The surface that this nanobody covers on its target, a bacterial DUF6922 domain-containing protein, is built from helices and adjoining loops. It mixes aromatic rings, which offer broad faces for packing, with acidic and basic side chains. All structures and effects on binding described here come from computation, not measurement, and may be mistaken.

Target sequence: MGNSEDKLKLNKQKVFRINWNFTEKVSIPGSFKDYLWEYKDFAPLEILIKRVLQYGNFEEIKEIFELYPDETFQIALKYPDIRRGVKFWIKKWKGSTI

Starting nanobody: EVQLVESGGGQVETGGSLRLSCQASGSTFSIQAMAWFRQRPGKEREFVATIWFGDNSATYGSSVKGRFTISRDNAKSTVYLQMNSLKPEDTAVYYCYARRSGGASWGQGTQVTVSS

Modelled complex:
């Protein structure tokens, strides 16, 4: 795919681009099936994380961060319409887990 | 705490069109998405379309993509399902669904019958 080749070009330098292509399909956790009705058992990781960050409660957001900490952090920063409180907690948790 | 009322169902010939409406009332400020599901005779309830209120993005089941359009009246807690190029296999009870921060709500359903 074109995105794979772009990622390879960037590996020689320090990577400063957010990995915006989280399109690999992952198993949908049972707690998140209501976010992803158009998908059966697997969904693109970016859509899963974005919907949980945008519409989820605190426990769901903590769960998705624990499953995918780096990807959740990047997606939280990528989308300006994710609530400030959610961005605050994701940043705090990421700083704690480094 | 959210009531959903569907309307616009009925009988139409193959190739025809119908527009379904779903009016939400009650604690509508908590609604995150509204959707349509359908139950065909002898089948499980299946996903048709969703519109997410945060960004108005819409998603569709594969059997209806390109023929059905979900839309929302921004001034009302009302969603519409425009159904074009209808086929006999679209015959079903269509249910409105609302996802809220505090749970889910279902409508009572409206019958759509597509005749040959």
């Amino acid at each position: 795919m074109g995105n794979s080749e772009d990622k390879l070009k960037l590996n020689k330098q320090k990577v400063f681009r957010i990995n915006w292509n989280f399109t690999e399909k992952v198993s949908i956790p049972g707690s998140f099936k209501d976010y992803l009705w158009e998908y059966k058992d697997f969904a693109p990781l970016e859509i899963l994380i974005k919907r949980v960050l945008q519409y989820g409660n605190f426990e769901e957001i903590k769960e998705i961060f624990e499953l995918y900490p780096d990807e959740t952090f990047q997606i939280a920063l990528k989308y300006p319409d994710i609530r400030r409180g959610v961005k605050f907690w994701i940043k705090k948790w990421k700083g704690s887990t480094i | 705490e959210v009531q959903l009322v569907e309307s616009g169902g009925g009988q139409v010939e193959t190739g025809g069109s119908l527009r379904l409406s779903c009016q939400a009332s009650g604690s509508t400020f908590s609604i995150q998405a509204m959707a349509w599901f359908r139950q065909r005779p002898g089948k499980e309830r299946e996903f048709v379309a969703t519109i997410w209120f945060g960004d108005n993005s819409a998603t569709y089941g594969s059997s209806v993509k390109g023929r059905f359009t979900i839309s929302r009246d921004n001034a009302k807690s009302t969603v519409y399902l425009q159904m074009n190029s209808l086929k006999p296999e679209d015959t079903a009870v269509y249910y409105c669904y609302a996802r809220r921060s505090g749970g889910a709500s279902w409508g009572q359903g409206t019958q759509v019958t597509v005749s040959s």

Numbering runs sequentially along each chain, not by an antibody scheme. At the start, binder Gln32 in CDR1 lies against target Tyr55 and hydrogen-bonds to its backbone. The binder's framework residues Phe37 and Phe47 cover target Trp37, and its CDR2 residue Trp52 spans target Tyr35, Arg51 and Tyr55. In CDR3, binder Arg99 hydrogen-bonds to target Tyr35. Each round makes replacements in the template, the best design so far, and is compared with it.

Round 1 tests p.Phe53Met/p.Gly54Arg/p.Asp55Ile in CDR2, and predicted binding is much weaker. In the template, the backbone of binder Gly54 hydrogen-bonds to target Tyr55, while its two neighbors only graze the target. The variant has no reliable docked position, so the loss cannot be traced to one replacement.

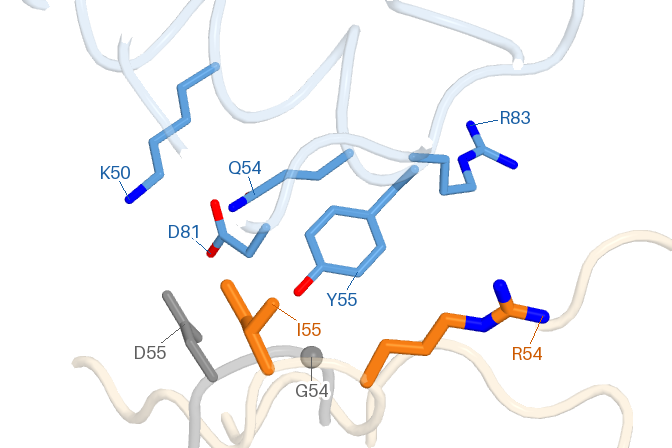
Binder p.Gly54Arg/p.Asp55Ile near target Lys50, Gln54, Tyr55 and Asp81, with old side chains gray, new ones orange and target residues blue. These views use one predicted model apiece and draw its polar contacts as dashes; the discussion ignores those that don't recur across predictions.

In round 2, p.Gln32Glu is expected to reduce affinity sharply, and the binder finds no convincing placement. Glutamate has glutamine's shape but is charged and cannot donate a hydrogen bond from its side chain. Losing a donor for the backbone of target Tyr55 is a plausible cause.

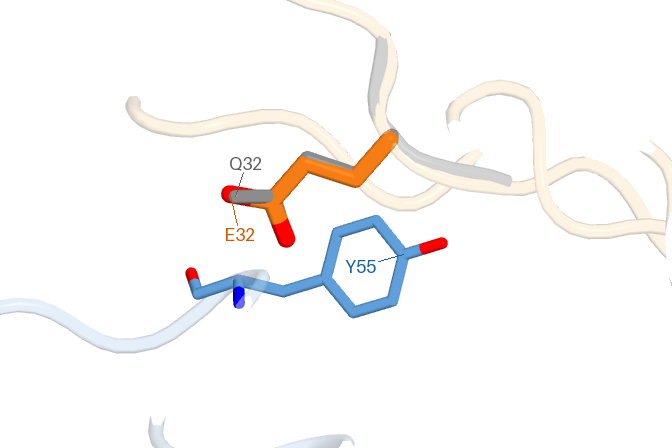
Binder p.Gln32Glu beside target Tyr55, overlaid on the template's pose.

Round 3 tries p.Gln32Arg, which is predicted to bind worse. Arginine keeps the contacts with target Tyr55 and adds a hydrogen bond to the backbone of target Gly56; binder Tyr97 also gains one to target Asp34. These contacts do not explain the decline, a reminder that extra hydrogen bonds need not mean a better design.

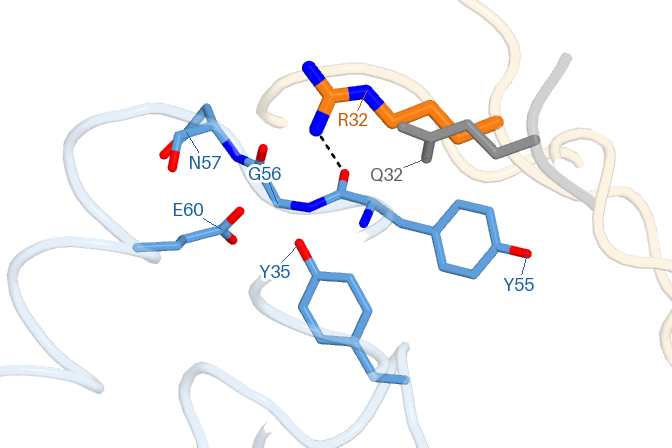
Binder p.Gln32Arg with target Tyr55, Gly56 and nearby residues.

The CDR2 replacement of round 4, p.Thr59Val, is predicted to improve binding. Both side chains rest against target Glu38. Valine trades threonine's hydroxyl for a methyl group, which may better suit the hydrocarbon stretch of the glutamate. This variant becomes the template, and in its model binder Tyr97 hydrogen-bonds to target Asp34 while binder Arg99 forms a salt bridge with the same residue.

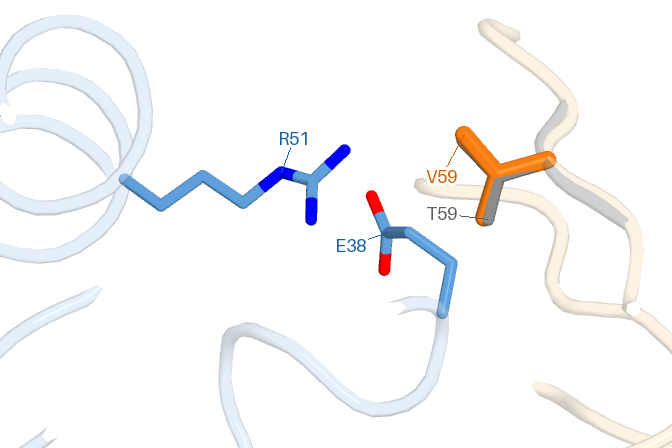
Binder p.Thr59Val near target Glu38 and Arg51, with the old binder overlaid on the new pose.

Round 5 combines p.Phe53Ala/p.Gly54Leu/p.Tyr97Phe/p.Arg99Lys and is predicted to destabilize the complex greatly. No trustworthy arrangement emerges. Both binder partners of target Asp34 change at once, and phenylalanine lacks the hydroxyl for a hydrogen bond, but the CDR2 replacements could also contribute.

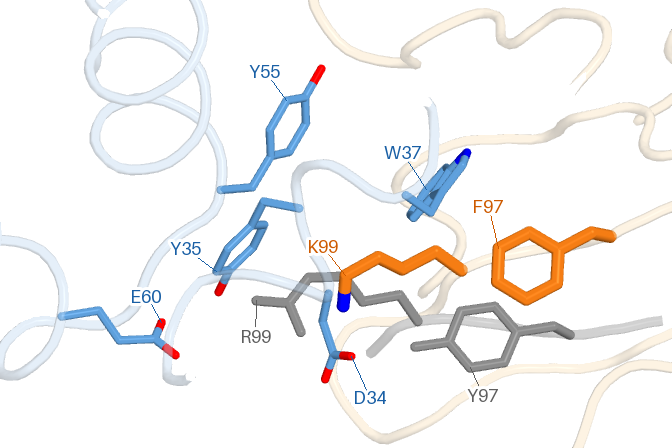
Binder p.Tyr97Phe/p.Arg99Lys near target Asp34, Tyr35 and Trp37.

With p.Phe53Met/p.Gly54Tyr/p.Tyr97Asn in round 6, predicted binding is far weaker and the docking is uncertain. A large ring replaces the binder glycine that brushes target Gln54 and Tyr55, and the shorter Asn97 may not reach target Asp34. Their effects cannot be separated.

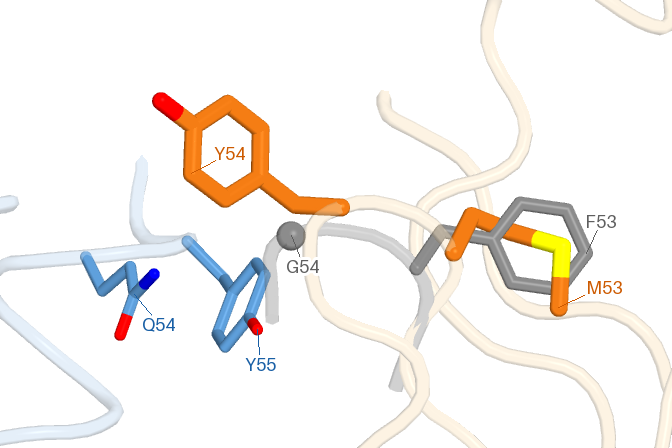
Binder p.Phe53Met/p.Gly54Tyr beside target Gln54 and Tyr55, overlaid on the template's pose.

Round 7, p.Gly54Phe/p.Asp55Glu/p.Val59Asn, is predicted to impair binding severely. Binder Asp55 sits close to the like charge of target Asp81, and glutamate retains that charge. Asparagine meanwhile makes binder position 59 polar again. Without a dependable model of the complex, these remain suspects only.

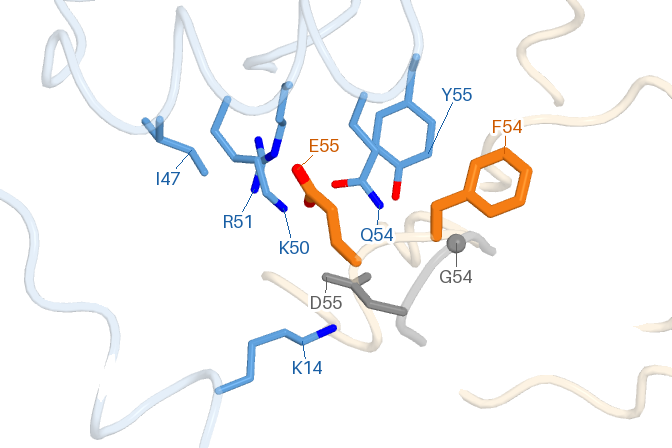
Binder p.Gly54Phe/p.Asp55Glu near target Lys50, Arg51, Gln54 and Tyr55, overlaid on the template's pose.

For round 8, p.Gln32Leu/p.Phe53Leu/p.Val59Thr/p.Arg99Lys is expected to reduce affinity greatly. The binder settles into no clear position. Leucine cannot supply Gln32's side-chain hydrogen bond to target Tyr55, and threonine undoes the replacement from round 4, so there are several possible causes.

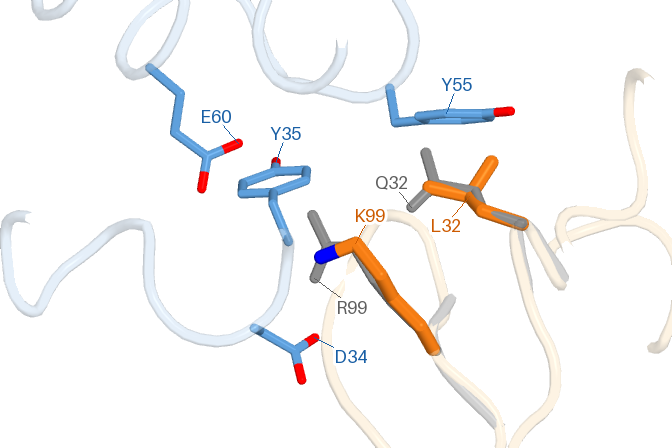
Binder p.Gln32Leu/p.Arg99Lys near target Asp34, Tyr35 and Tyr55, overlaid on the template's pose.

Round 9 brings p.Gln32Asn/p.Gly54Gln/p.Ala58Ile/p.Val59Thr, and the variant is predicted to bind worse. Binder Asn32, one carbon shorter than glutamine, still touches target Tyr55 but loses the hydrogen bond. Binder Gln54 gains packing on target Gln54 and Tyr55 and a hydrogen bond to the backbone of target Asp81, while binder position 58 makes no lasting contact. The lost bond and the return to threonine may outweigh those gains.

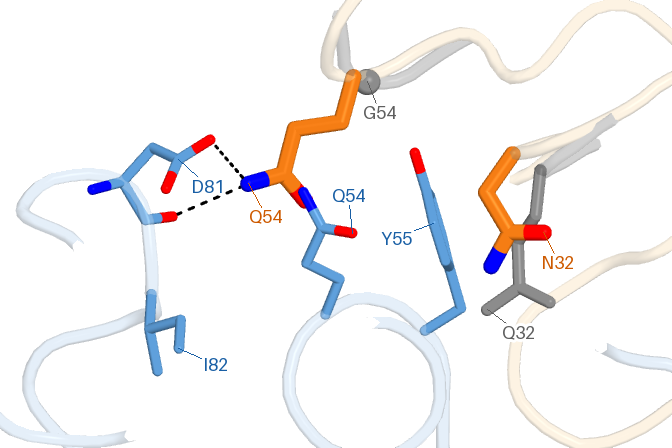
Binder p.Gln32Asn/p.Gly54Gln with target Gln54, Tyr55 and Asp81.

In round 10, p.Trp52Ser/p.Gly54Phe/p.Asp55Glu/p.Tyr97Ser gives much weaker predicted binding, with no credible docking. Serine is too small to replace binder Trp52 across target Tyr35, Arg51 and Tyr55. That is a likely cost, though the ring at binder position 97 is also gone and neither loss is tested alone.

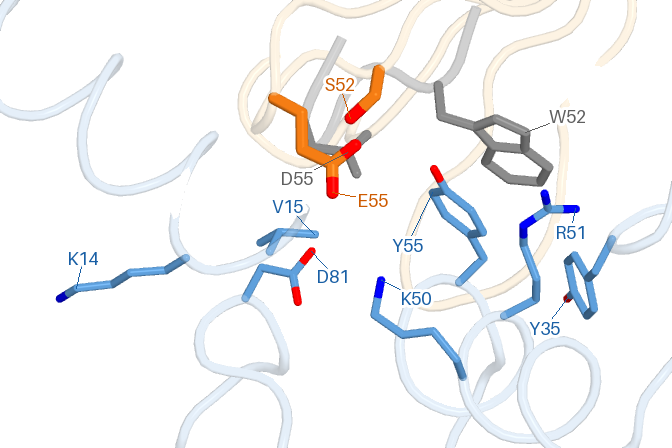
Binder p.Trp52Ser/p.Asp55Glu near target Tyr35, Lys50, Arg51, Tyr55 and Asp81.

Round 11 applies p.Phe53Tyr/p.Gly54Ala/p.Asp55Lys, which is predicted to bind far worse. Lysine would remove the like-charge pairing with target Asp81, but target Lys50 is also nearby and could repel it. The binder's placement is too uncertain to check this idea.

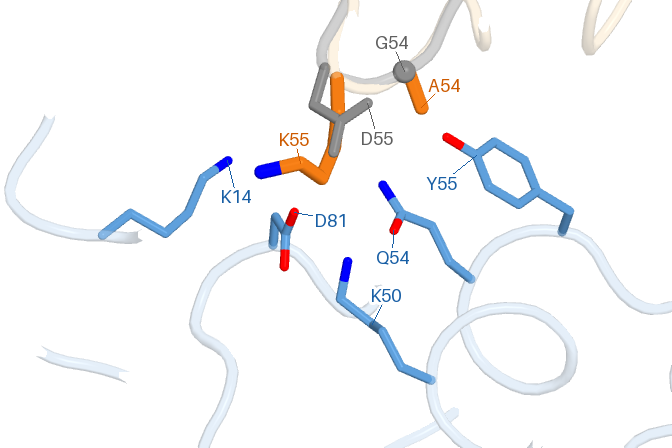
Binder p.Gly54Ala/p.Asp55Lys near target Lys50, Gln54, Tyr55 and Asp81, overlaid on the template's pose.

Round 12 tests p.Gly54Ile/p.Ser57Glu/p.Arg99Lys, and predicted binding is much stronger. Binder Ile54 packs against target Gln54, Tyr55 and Asp81, and its backbone hydrogen-bonds to that tyrosine. Binder Glu57 forms a salt bridge with target Arg51, where serine had no stable contact. Binder Lys99 stays against target Tyr35 but gives up arginine's hydrogen bond and salt bridge. Elsewhere, binder Thr50 and Tyr97 now lean on target Trp37, and binder Asp55 hydrogen-bonds to target Gln54.

Added packing and a complementary charge plausibly account for the gain, although no replacement is isolated. All three enter the template. Notice that p.Arg99Lys also appears in rounds 5 and 8: a combination's outcome is not a verdict on each member.

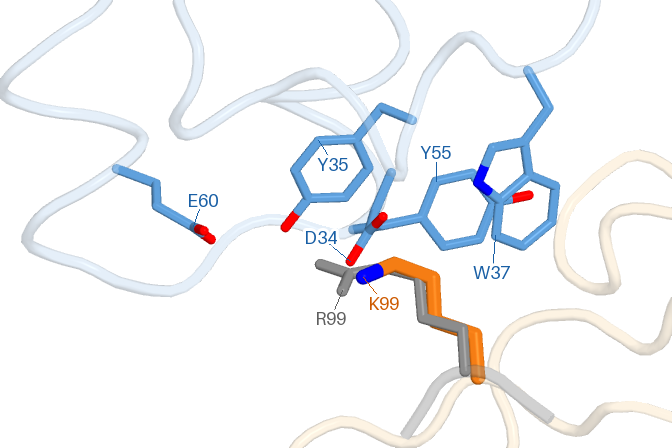
Binder p.Arg99Lys with target Asp34, Tyr35 and Trp37.

In round 13, p.Gln32Ile/p.Thr50Ile/p.Lys99Val is predicted to destabilize the complex severely. The template's residues at these positions touch target Tyr55, Trp37 and Tyr35, respectively, and the variant has no reliable pose. Making contacts more hydrophobic evidently does not suffice; a hydrogen-bond donor and lysine's reach are both lost.

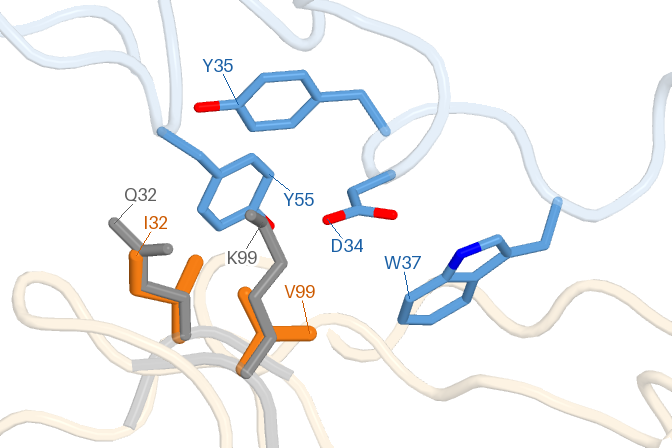
Binder p.Gln32Ile/p.Lys99Val near target Tyr35, Trp37 and Tyr55, overlaid on the template's pose.

Round 14 makes the replacement p.Phe53Tyr, leaving predicted binding essentially unchanged. Phenylalanine only skims target Tyr55, and tyrosine hydrogen-bonds to it through the binder's backbone. The added hydroxyl seems to contribute little, and the template stays as it is.

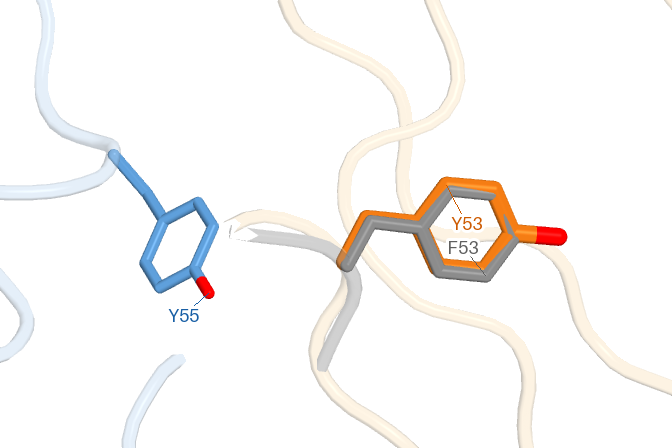
Binder p.Phe53Tyr beside target Tyr55.

Round 15, p.Tyr97Phe, is expected to reduce affinity substantially. The ring still lies against target Trp37, but the binder shifts on the target. Only a hydroxyl is removed, so it probably helps set the binder's position. Its hydrogen bond to target Asp34 appears in earlier models but not in this template, leaving the mechanism uncertain.

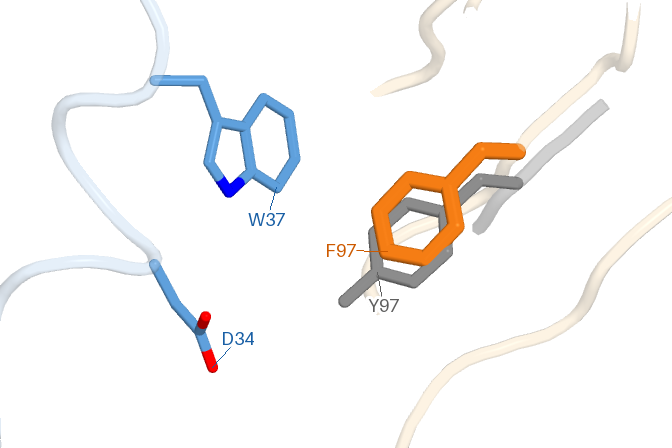
Binder p.Tyr97Phe with target Asp34 and Trp37.

With p.Gln32Ile/p.Trp52Val/p.Val59Arg/p.Tyr97Glu, round 16 is predicted to impair binding greatly. No well-defined complex results. The binder's contacts with target Tyr55, Tyr35, Arg51, Glu38 and Trp37 are all put at risk, and two aromatic rings disappear, so blame cannot be apportioned.

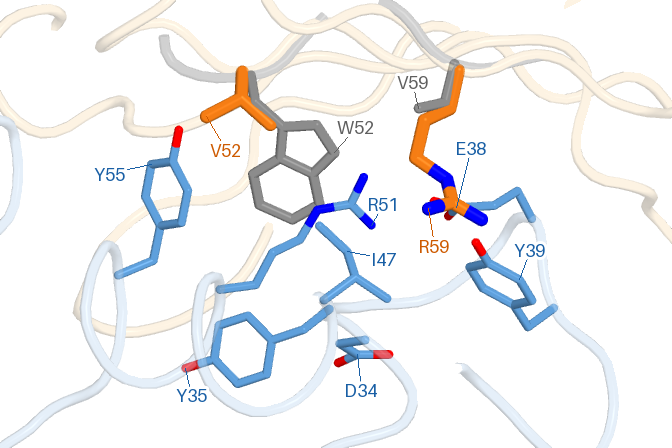
Binder p.Trp52Val/p.Val59Arg near target Tyr35, Glu38, Arg51 and Tyr55, overlaid on the template's pose.

Round 17 combines p.Phe53Tyr/p.Val59Pro/p.Gly102Lys/p.Ala104Gly and is predicted to stabilize the complex. Binder Pro59 packs on target Glu38 as valine does, and binder Tyr53 just grazes target Tyr55. The two CDR3 replacements make no persistent target contact, although binder Lys99 gains packing on target Asp34. Since p.Phe53Tyr alone is neutral, the other three may help by altering loop shape, but the contacts do not settle this. All four are kept.

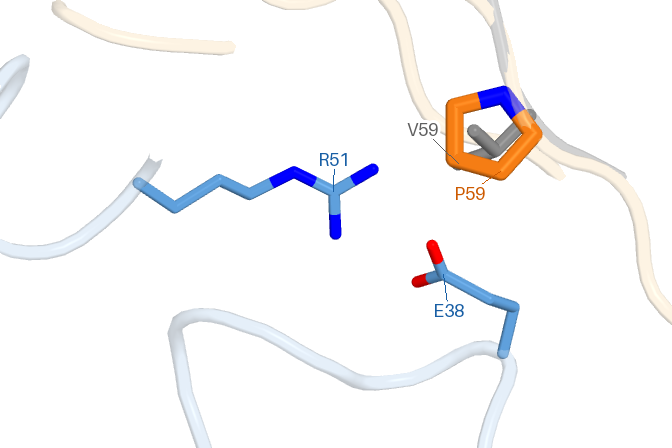
Binder p.Val59Pro near target Glu38 and Arg51.

That variant is the best design overall. It is predicted to bind far better than the starting nanobody, and its interface is modelled with confidence.

Final nanobody: EVQLVESGGGQVETGGSLRLSCQASGSTFSIQAMAWFRQRPGKEREFVATIWYIDNEAPYGSSVKGRFTISRDNAKSTVYLQMNSLKPEDTAVYYCYAKRSKGGSWGQGTQVTVSS

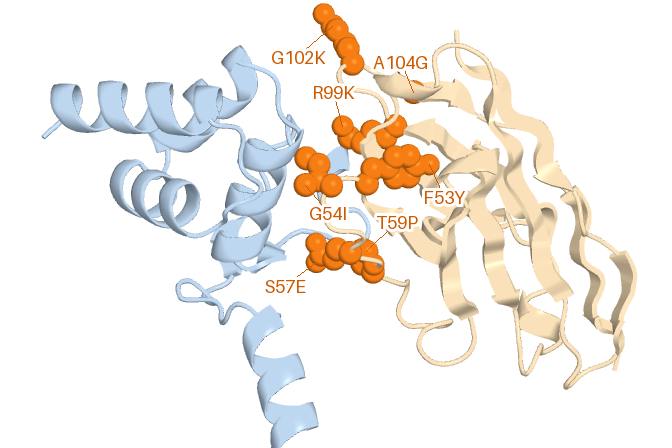
The final complex, with the target pale blue, the binder pale orange and side chains that differ from the start shown as orange spheres.

The predictions favor a binder that covers the target's three aromatic residues. Target Tyr55 takes packing and a backbone hydrogen bond from binder Gln32, which outperforms both charged alternatives tested alone. Binder Trp52 supplies a broad ring across target Tyr35, Arg51 and Tyr55. Target Trp37 is enclosed by binder Ala35, Phe37, Phe47, Thr50, Tyr97 and Lys99, with position 97 needing its hydroxyl as well as its ring.

Around this core, the predictions favor a compact nonpolar binder residue at 59 against target Glu38. With less certainty, because they arrive together, they favor isoleucine at 54, glutamate at 57 facing target Arg51 and a long lysine at 99 across target Asp34, Tyr35 and Trp37. Binder Asp55 pairs with target Lys50 in the final model despite lying near target Asp81. The changes to avoid are replacing binder Gln32 or Tyr97 and, on the evidence of combinations only, shrinking binder Trp52 or reversing the charge of binder Asp55.